How does a binder grip a site made of exposed strand backbone, small hydrophobic patches and many acidic side chains? Polar groups that give up water need new partners, while nonpolar surfaces need a close fit. Here the target is a HicB-like antitoxin domain-containing protein, and the binder is a nanobody. All structures and binding effects are predicted by computation, with no experimental measurements behind them.

Target sequence: MENKTFTAVIHREDNLFVAECPEVGTISQGASIDEALENLKEATELYLEDFPMPQTGKPFITTFDTVSHG

Starting nanobody: EVKLVESGGGLVQPGGSLRLSCAASGGTFSKYVMGWYRQTPGKQRDLVADILTERYTNYGDSVKGRFTISRDNTKNTVYLQMNSLKPEDTAVYYCARSDYGVLGSDPEGYAYWGQGTQVTVSS

The predicted pose of the binder on its target:
């Protein structure tokens, strides 16, 4: 069994959530975070069936803030 | 079965406007990237515009600022508003759906295509 770990970056757009997978370039949306994530997973799995990618290590994920005059 | 039906093509003079529509059936519409492509004889299909949401759109360089893609998920319809039309916009325009959810992709990444609608811009 081979599991591959991918990143989902999710943000709100009005009353929708948009989910993007930066490793693959897939994107989807849903009415909730969970729905957007599930839709992104489906799209990404379908893409990888037709365009397999080499296995990569797990990403290191972090955030940072910027400051402007304050 | 997924079906995409384009309409709204026709003959228009340079500087004119047209609005293309694409009615989609055969499943949930809102989660998919939808796109408009165009093709002239002897050439590959070129991206005109695609859309996931109103904030996630992409346009070909030659149409940016003149064309606007939009969608109405309650009607399962994608639109292409074409303004300031030029003779070089003459082509067959195709609606497409991407199950992969990739913006700006090559035509090979689309599994479902409409039959196309002819747009002719001629003085």
């Amino acid at each position: 069994m081979e599991n591959k770990t991918f990143t989902a970056v999710i943000h709100r757009e009005d009353n929708l959530f948009v989910a993007e997978c930066p490793e693959v370039g897939t994107i989807s949306q849903g009415a909730s975070i969970d729905e957007a994530l599930e839709n992104l997973k489906e799209a990404t799995e379908l893409y990888l069936e037709d365009f397999p990618m080499p296995q990569t290590g797990k990403p290191f994920i972090t955030t940072f803030d910027t400051v402007s005059h304050g | 079965e997924v079906k995409l039906v384009e309409s709204g093509g026709g003959l228009v003079q340079p500087g004119g406007s047209l609005r293309l529509s694409c009615a989609a059936s055969g499943g949930t519409f809102s989660k998919y990237v939808m796109g408009w492509y165009r093709q002239t004889p002897g050439k590959q299909r070129d991206l005109v515009a695609d859309i996931l949401t109103e904030r996630y759109t992409n346009y070909g360089d030659s149409v940016k600022g003149r064309f606007t893609i939009s969608r109405d998920n309650t009607k399962n319809t994608v639109y292409l508003q074409m303004n300031s039309l030029k003779p070089e916009d003459t082509a067959v325009y195709y609606c497409a759906r991407s199950d992969y959810g990739v913006l700006g992709s090559d035509p090979e990444g689309y599994a479902y295509w409409g039959q196309g609608t002819q747009v002719t811009v001629s003085s």

Numbering runs sequentially along each chain and follows no antibody scheme. Every swap is in the binder, and each variant is compared with the parent sequence, the best design up to that point.

Problem: What happens with K31T, D99P and E108S together? In CDR1, K31 forms a salt bridge with target E42, lies against N39 and makes a backbone hydrogen bond to S28. In CDR3, D99 touches target L46, while E108 has no lasting contact.

Solution: The variant ranks far lower, and the parent sequence stays. No reliable binding arrangement emerges. Losing the salt bridge or constraining CDR3 with proline could be responsible, but the swaps are not separated.

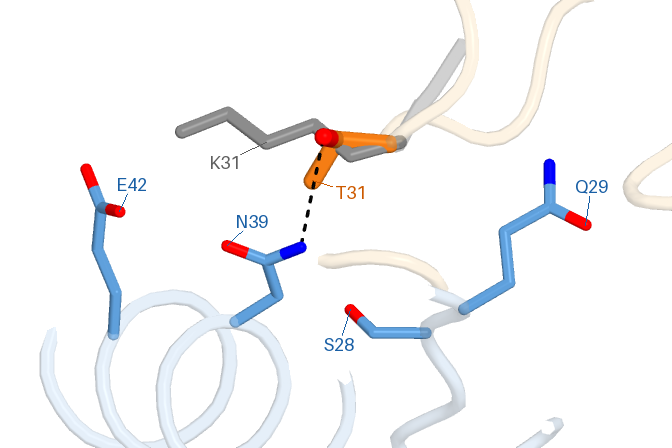
K31T beside target S28, Q29, N39 and E42, with the old side chain gray, the new one orange and target residues blue. The close-ups each come from a single predicted structure, whose polar contacts are dashed; the text follows the consensus of the predictions, so the two can differ.

Problem: How does V33M fare, given that this CDR1 valine only grazes target I27?

Solution: It comes out far behind in the prediction and is dropped. The model cannot place the binder with confidence. Perhaps this position needs a compact side chain to support the surrounding loops.

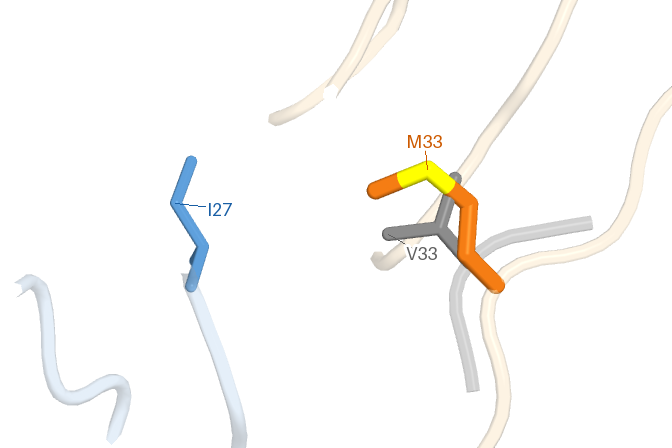
V33M next to target I27.

Problem: S30 in CDR1 makes a backbone hydrogen bond to target Q29. What does S30L do?

Solution: The modelled interface improves, and S30L enters the parent sequence. Leucine keeps the bond and nestles against target L16, Q29 and G30. Binder L52 gains a backbone hydrogen bond to target Q29, while binder R55 loses one to target E13. The likely benefit is burial of strand surface that serine is too small to cover.

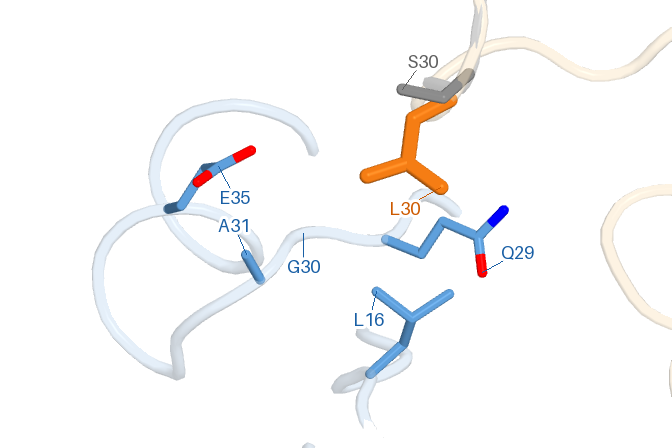
S30L among target L16, Q29, G30, A31 and E35.

Problem: What follows from K31I, L52Y and G101T? K31 engages target S28, N39 and E42. L52 in CDR2 lies along target I27, S28 and Q29, and G101 in CDR3 pairs backbone to backbone with target I27.

Solution: This combination is far inferior by the score and is set aside. With no dependable complex to inspect, lost charge at 31 and crowding along the target strand are both possible causes.

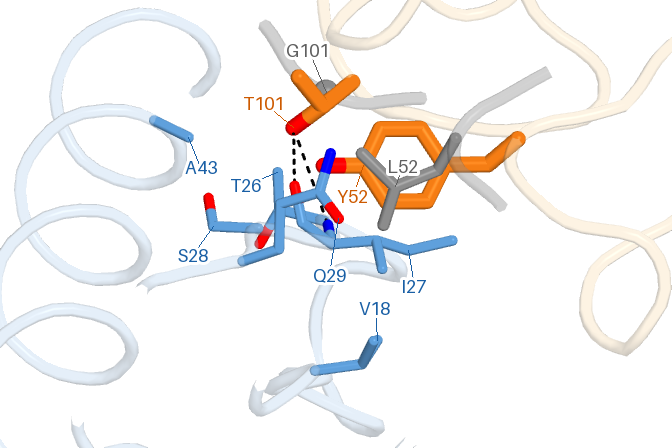
L52Y and G101T near target T26, I27, S28, Q29 and A43.

Problem: L103 in CDR3 has no persistent target contact. What is the effect of L103W?

Solution: The variant ranks lower, so leucine stays. Tryptophan reaches target I27, but binder Y56 loses a hydrogen bond to target H11. The large ring may disturb its neighbours at a cost greater than its new contact repays.

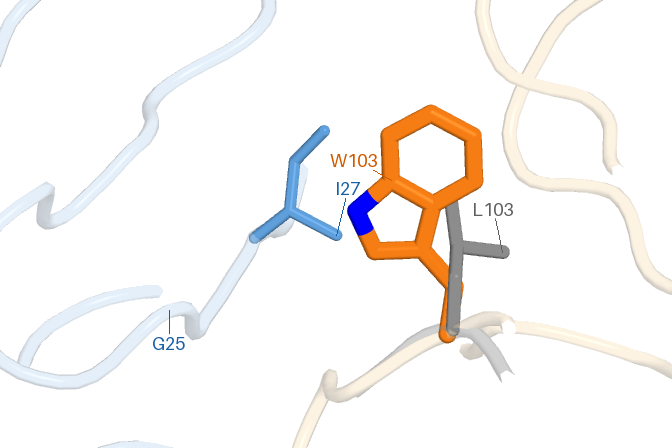
L103W with target G25 and I27.

Problem: V102 in CDR3 rests against target T26 and Y47. How does V102T compare?

Solution: The two rank about level, and valine is retained. Threonine keeps the contact with target Y47 but not T26. Its similar branched shape probably preserves enough of the fit, although a hydroxyl replaces a methyl group.

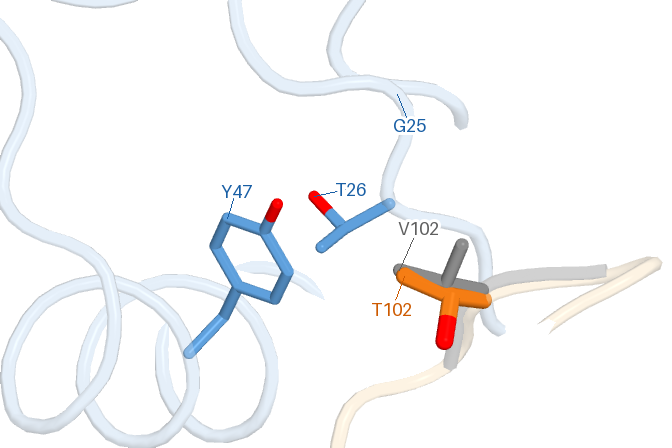
V102T beside target G25, T26 and Y47.

Problem: What comes of K31R, where lysine bonds to target S28, touches N39 and pairs with E42?

Solution: Arginine comes out ahead in the prediction and joins L30 in the parent sequence. It preserves those interactions and adds packing against target E42 and A43. Its broad, flat guanidinium group plausibly covers more of the helix while still complementing the acid.

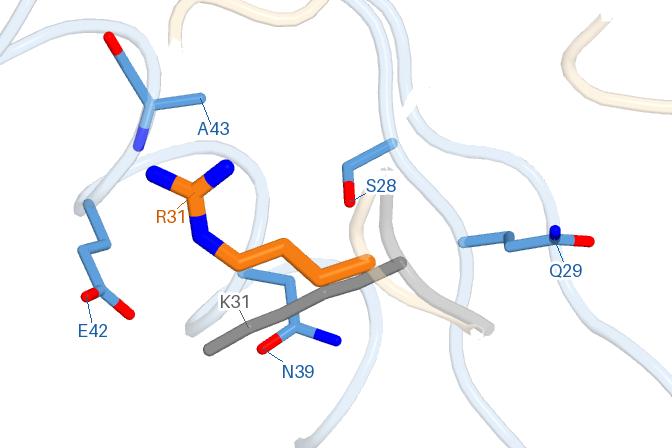
K31R facing target S28, N39, E42 and A43.

Problem: R31 now links target S28 on the strand with N39, E42 and A43 on the helix. What does R31T do?

Solution: The variant ranks far lower, and arginine remains. The binder no longer has a well-defined placement. This single swap isolates the importance of position 31, where a short, neutral threonine presumably cannot replace the salt bridge or the helix packing.

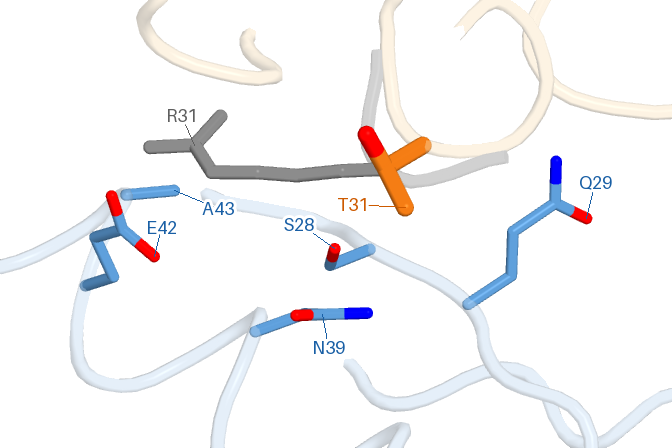
R31T with target S28, N39, E42 and A43.

Problem: How do T28N, T53S and V102I perform together? T28 in CDR1 has no regular partner, T53 in CDR2 touches and hydrogen-bonds to target E13, and V102 meets target T26 and Y47.

Solution: The variant is superior by the score, and all three swaps are carried forward. N28 gains a hydrogen bond to target E35, S53 keeps the bond to target E13 with less packing, and I102 additionally reaches target G25. The new polar bond and fuller hydrophobic fit may both help, but no swap can be credited alone.

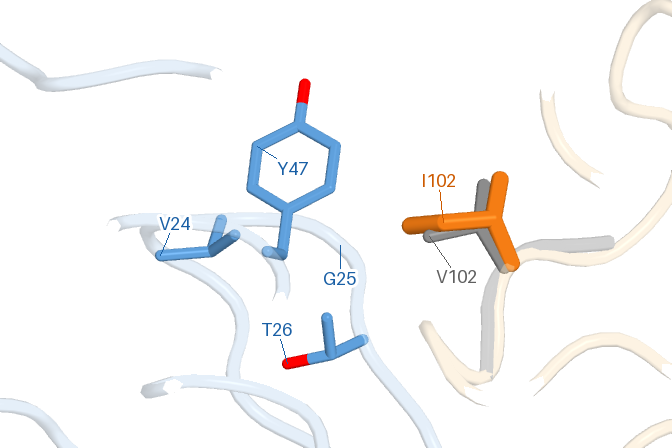
V102I beside target V24, G25, T26 and Y47.

Problem: What about L30N, R31S and S53V? L30 covers target L16, Q29 and G30, R31 spans target S28 and the helix around E42, and S53 bonds to target E13.

Solution: The prediction puts this variant far behind, and it is discarded. It yields no trustworthy binding geometry. A hydrophobic side chain, a positive charge and the hydroxyl at 53 all disappear at once, though the earlier R31T result makes position 31 a likely contributor.

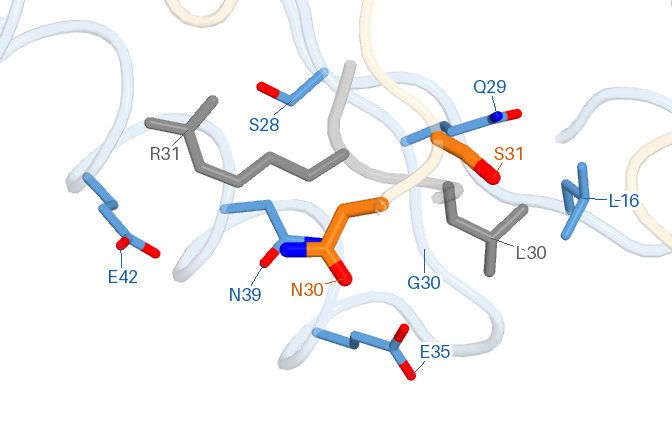
R31S and L30N near target L16, S28, Q29, N39 and E42.

Problem: G101 shares a backbone hydrogen bond with target I27. What does G101T do on its own?

Solution: The ranking is essentially unchanged, so glycine stays. Threonine keeps that bond, adds another to the backbone of target I27 and touches target A43, while binder I102 loses target G25. Gains and losses may cancel. This suggests that G101T alone does not explain the earlier result with K31I and L52Y.

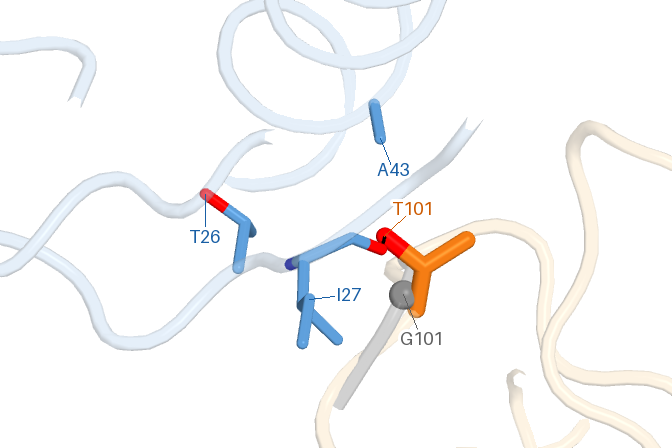
G101T with target T26, I27 and A43.

Problem: V33 now sits against target I27. How does V33Y fare?

Solution: The modelled interface deteriorates sharply, and valine is kept. Tyrosine still touches target I27, and binder I102 loses target G25, but that loss is tolerated with G101T, so the contacts do not explain the drop. Together with V33M, the result suggests little room for a larger side chain.

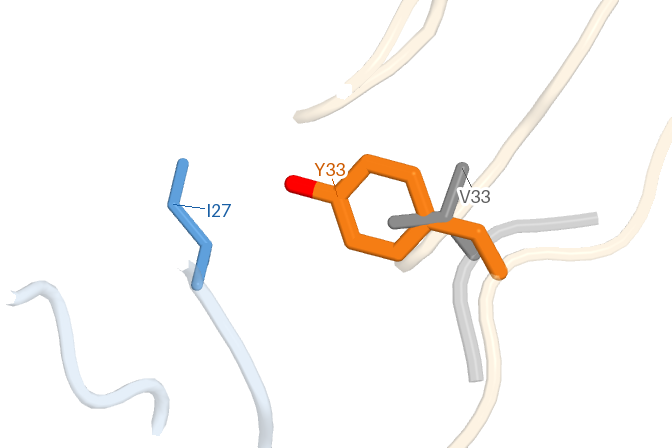
V33Y next to target I27.

Problem: What if G101A adds a methyl group where glycine pairs with the backbone of target I27?

Solution: It comes out about even, and the parent sequence stands. The backbone bond survives, while binder I102 again loses target G25. A small side chain appears to fit without bringing a net benefit.

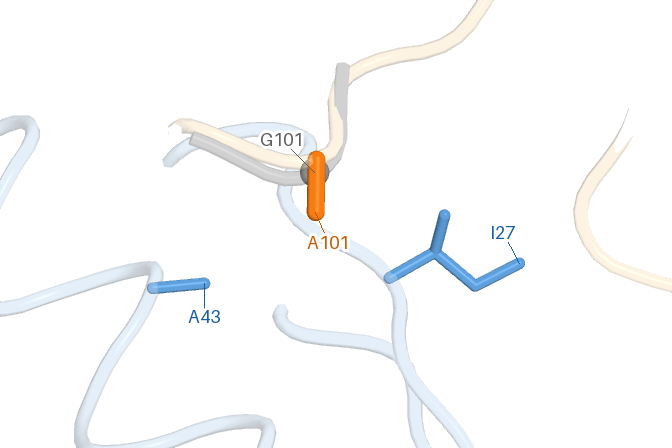
G101A near target I27 and A43.

Problem: I102 contacts target G25, T26 and Y47. What happens when I102L moves the side chain's branch point?

Solution: The score hardly separates the two, and isoleucine stays. Leucine touches the same target residues, suggesting that this patch is not particular about branching.

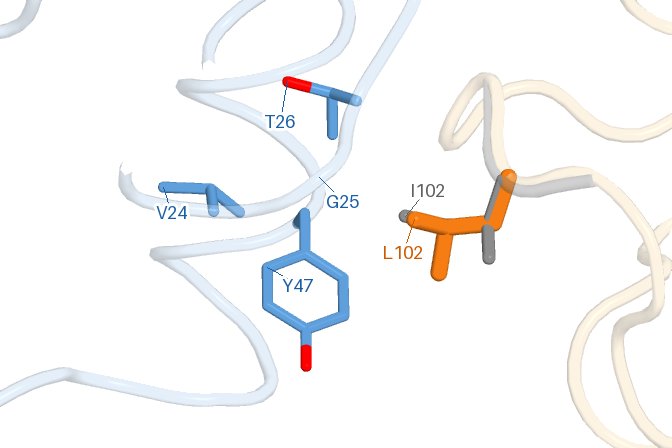
I102L beside target V24, G25, T26 and Y47.

Problem: Y56 in CDR2 hydrogen-bonds to target H11 and E20 and lies against both, as well as V18 and I27. What does Y56L do?

Solution: The variant ranks about the same and is not adopted. Leucine retains only the contact with target I27. The lost contacts give no explanation for the tie, and may simply contribute less than their appearance suggests.

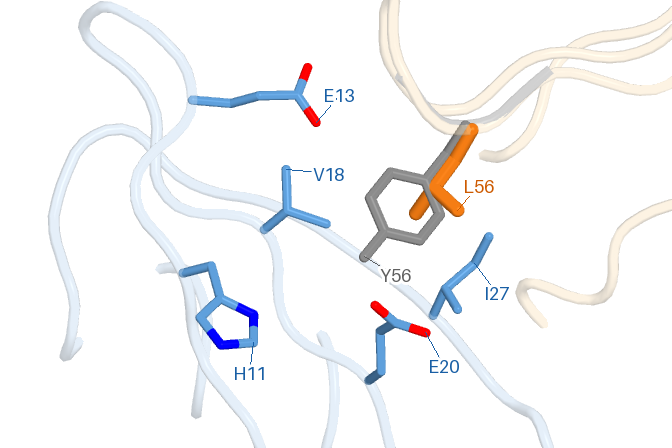
Y56L among target H11, E13, V18, E20 and I27.

Problem: How do L30S, E54P and D99R combine? L30 covers target L16, Q29 and G30. E54 in CDR2 makes a backbone hydrogen bond to target E13 and sits near the like charge of target D14, while D99 brushes target A43 and L46.

Solution: They are inferior by the score, and none is kept. R99 gains a salt bridge with target D50, but S30 retains only its backbone bond and P54 scarcely meets target E13. Binder N28 loses its bond to target E35, and binder R31 trades packing on target E42 and A43 for a hydrogen bond to N39. A looser CDR1 may outweigh the new charge pair, although proline could also contribute.

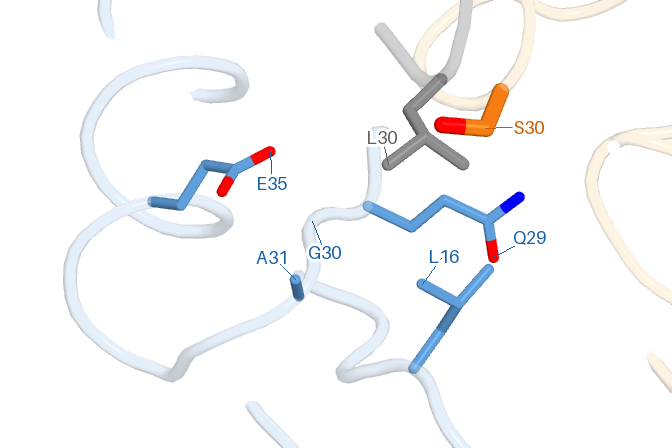
L30S with target L16, Q29, G30, A31 and E35.

Problem: What is the effect of G101M at the backbone pairing with target I27?

Solution: It ranks far lower, leaving glycine in place. Methionine keeps the bond and reaches target A43, but binder R31 loses its packing on target E42 and A43, and binder N28 loses its bond to target E35. Since alanine and threonine are tolerated, the likely trouble is length, with methionine competing for the space R31 uses.

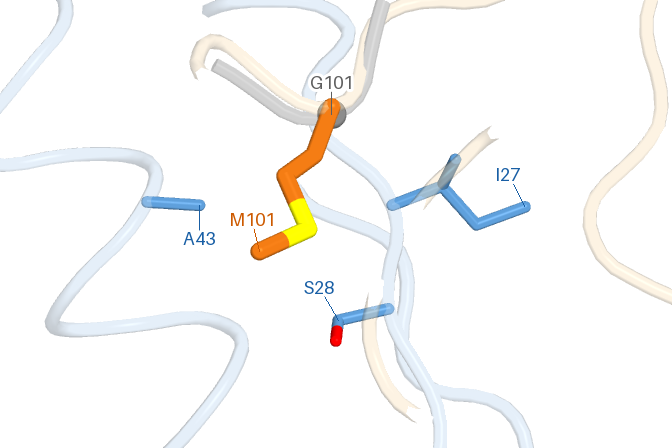
G101M near target I27, S28 and A43.

Problem: What results from L52Y, Y56H and Y100H? L52 follows the target strand from I27 to Q29, and Y56 meets target H11, V18, E20 and I27. Y100 in CDR3 lies against target L46, Y47, D50 and F51, hydrogen-bonding to D50.

Solution: The variant falls far behind in the prediction and is dropped. No convincing complex is modelled. Tyrosine may crowd position 52, or histidine at 100 may cover the hydrophobic patch poorly. Both variants containing L52Y rank far lower, but neither isolates it.

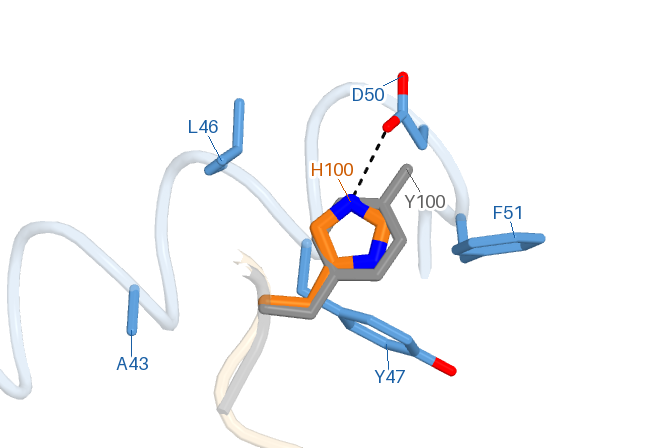
Y100H facing target A43, L46, Y47, D50 and F51.

Problem: How does Y56R compare with the tyrosine that touches target H11, V18, E20 and I27?

Solution: The prediction is roughly a tie, and the parent sequence is unchanged. Arginine forms salt bridges with target E13 and E20 and still touches I27. Binder R55 gains a salt bridge with target D14, while binder S53 loses its bond to target E13. The new charge pairs may only offset the lost contacts and the cost of shedding water.

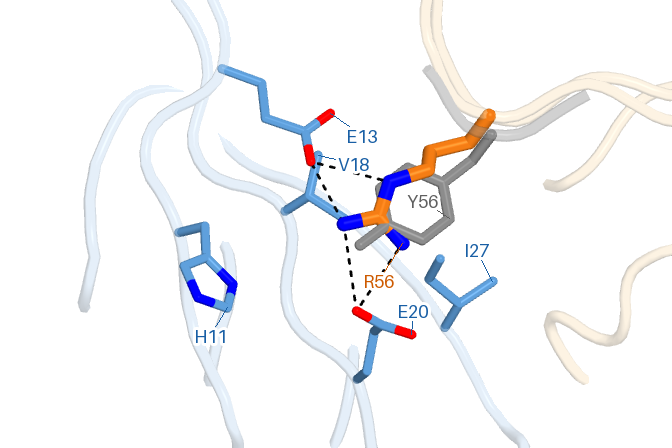
Y56R among target H11, E13, V18, E20 and I27.

The best design overall carries T28N, S30L, K31R, T53S and V102I. It ranks far higher than the start, and its interface is predicted with confidence.

Final sequence: EVKLVESGGGLVQPGGSLRLSCAASGGNFLRYVMGWYRQTPGKQRDLVADILSERYTNYGDSVKGRFTISRDNTKNTVYLQMNSLKPEDTAVYYCARSDYGILGSDPEGYAYWGQGTQVTVSS

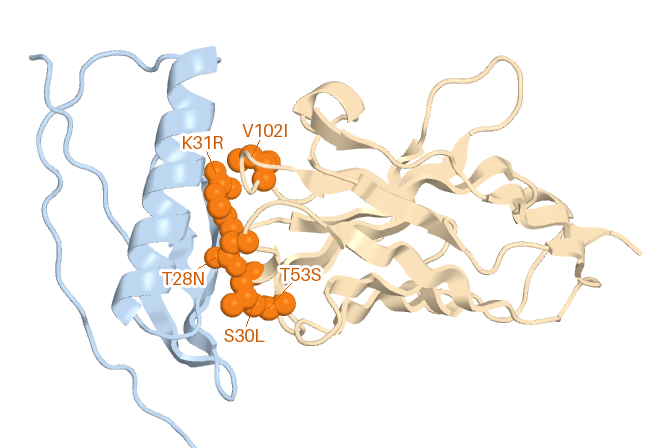
The final complex, with the target pale blue, the binder pale orange and side chains that differ from the start as orange spheres.

What does this target want from a binder? The predictions most clearly favor two features of CDR1: a hydrophobic leucine at 30 over target L16, Q29 and G30, and a long, positive side chain at 31 that reaches target E42, with arginine ahead of lysine. N28, S53 and I102 are favored as a group, supplying hydrogen bonds to target E35 and E13 and packing around target T26 and Y47.

Binder L52 and G101 hold the target strand from I27 to Q29, while binder Y100 covers the patch around target L46, Y47 and F51. Keeping L52 and Y100 is the cautious choice, although neither is changed alone. There is more freedom at 102, where similar branched residues rank alike, and at 56, where tyrosine, leucine and arginine all touch target I27.

The predictions disfavor a short, neutral residue at 31 and added bulk at 33, 101 or 103. They favor valine at 33, a small residue at 101 and leucine over tryptophan at 103, since an extra contact can apparently cost more than it brings when it disturbs its neighbours.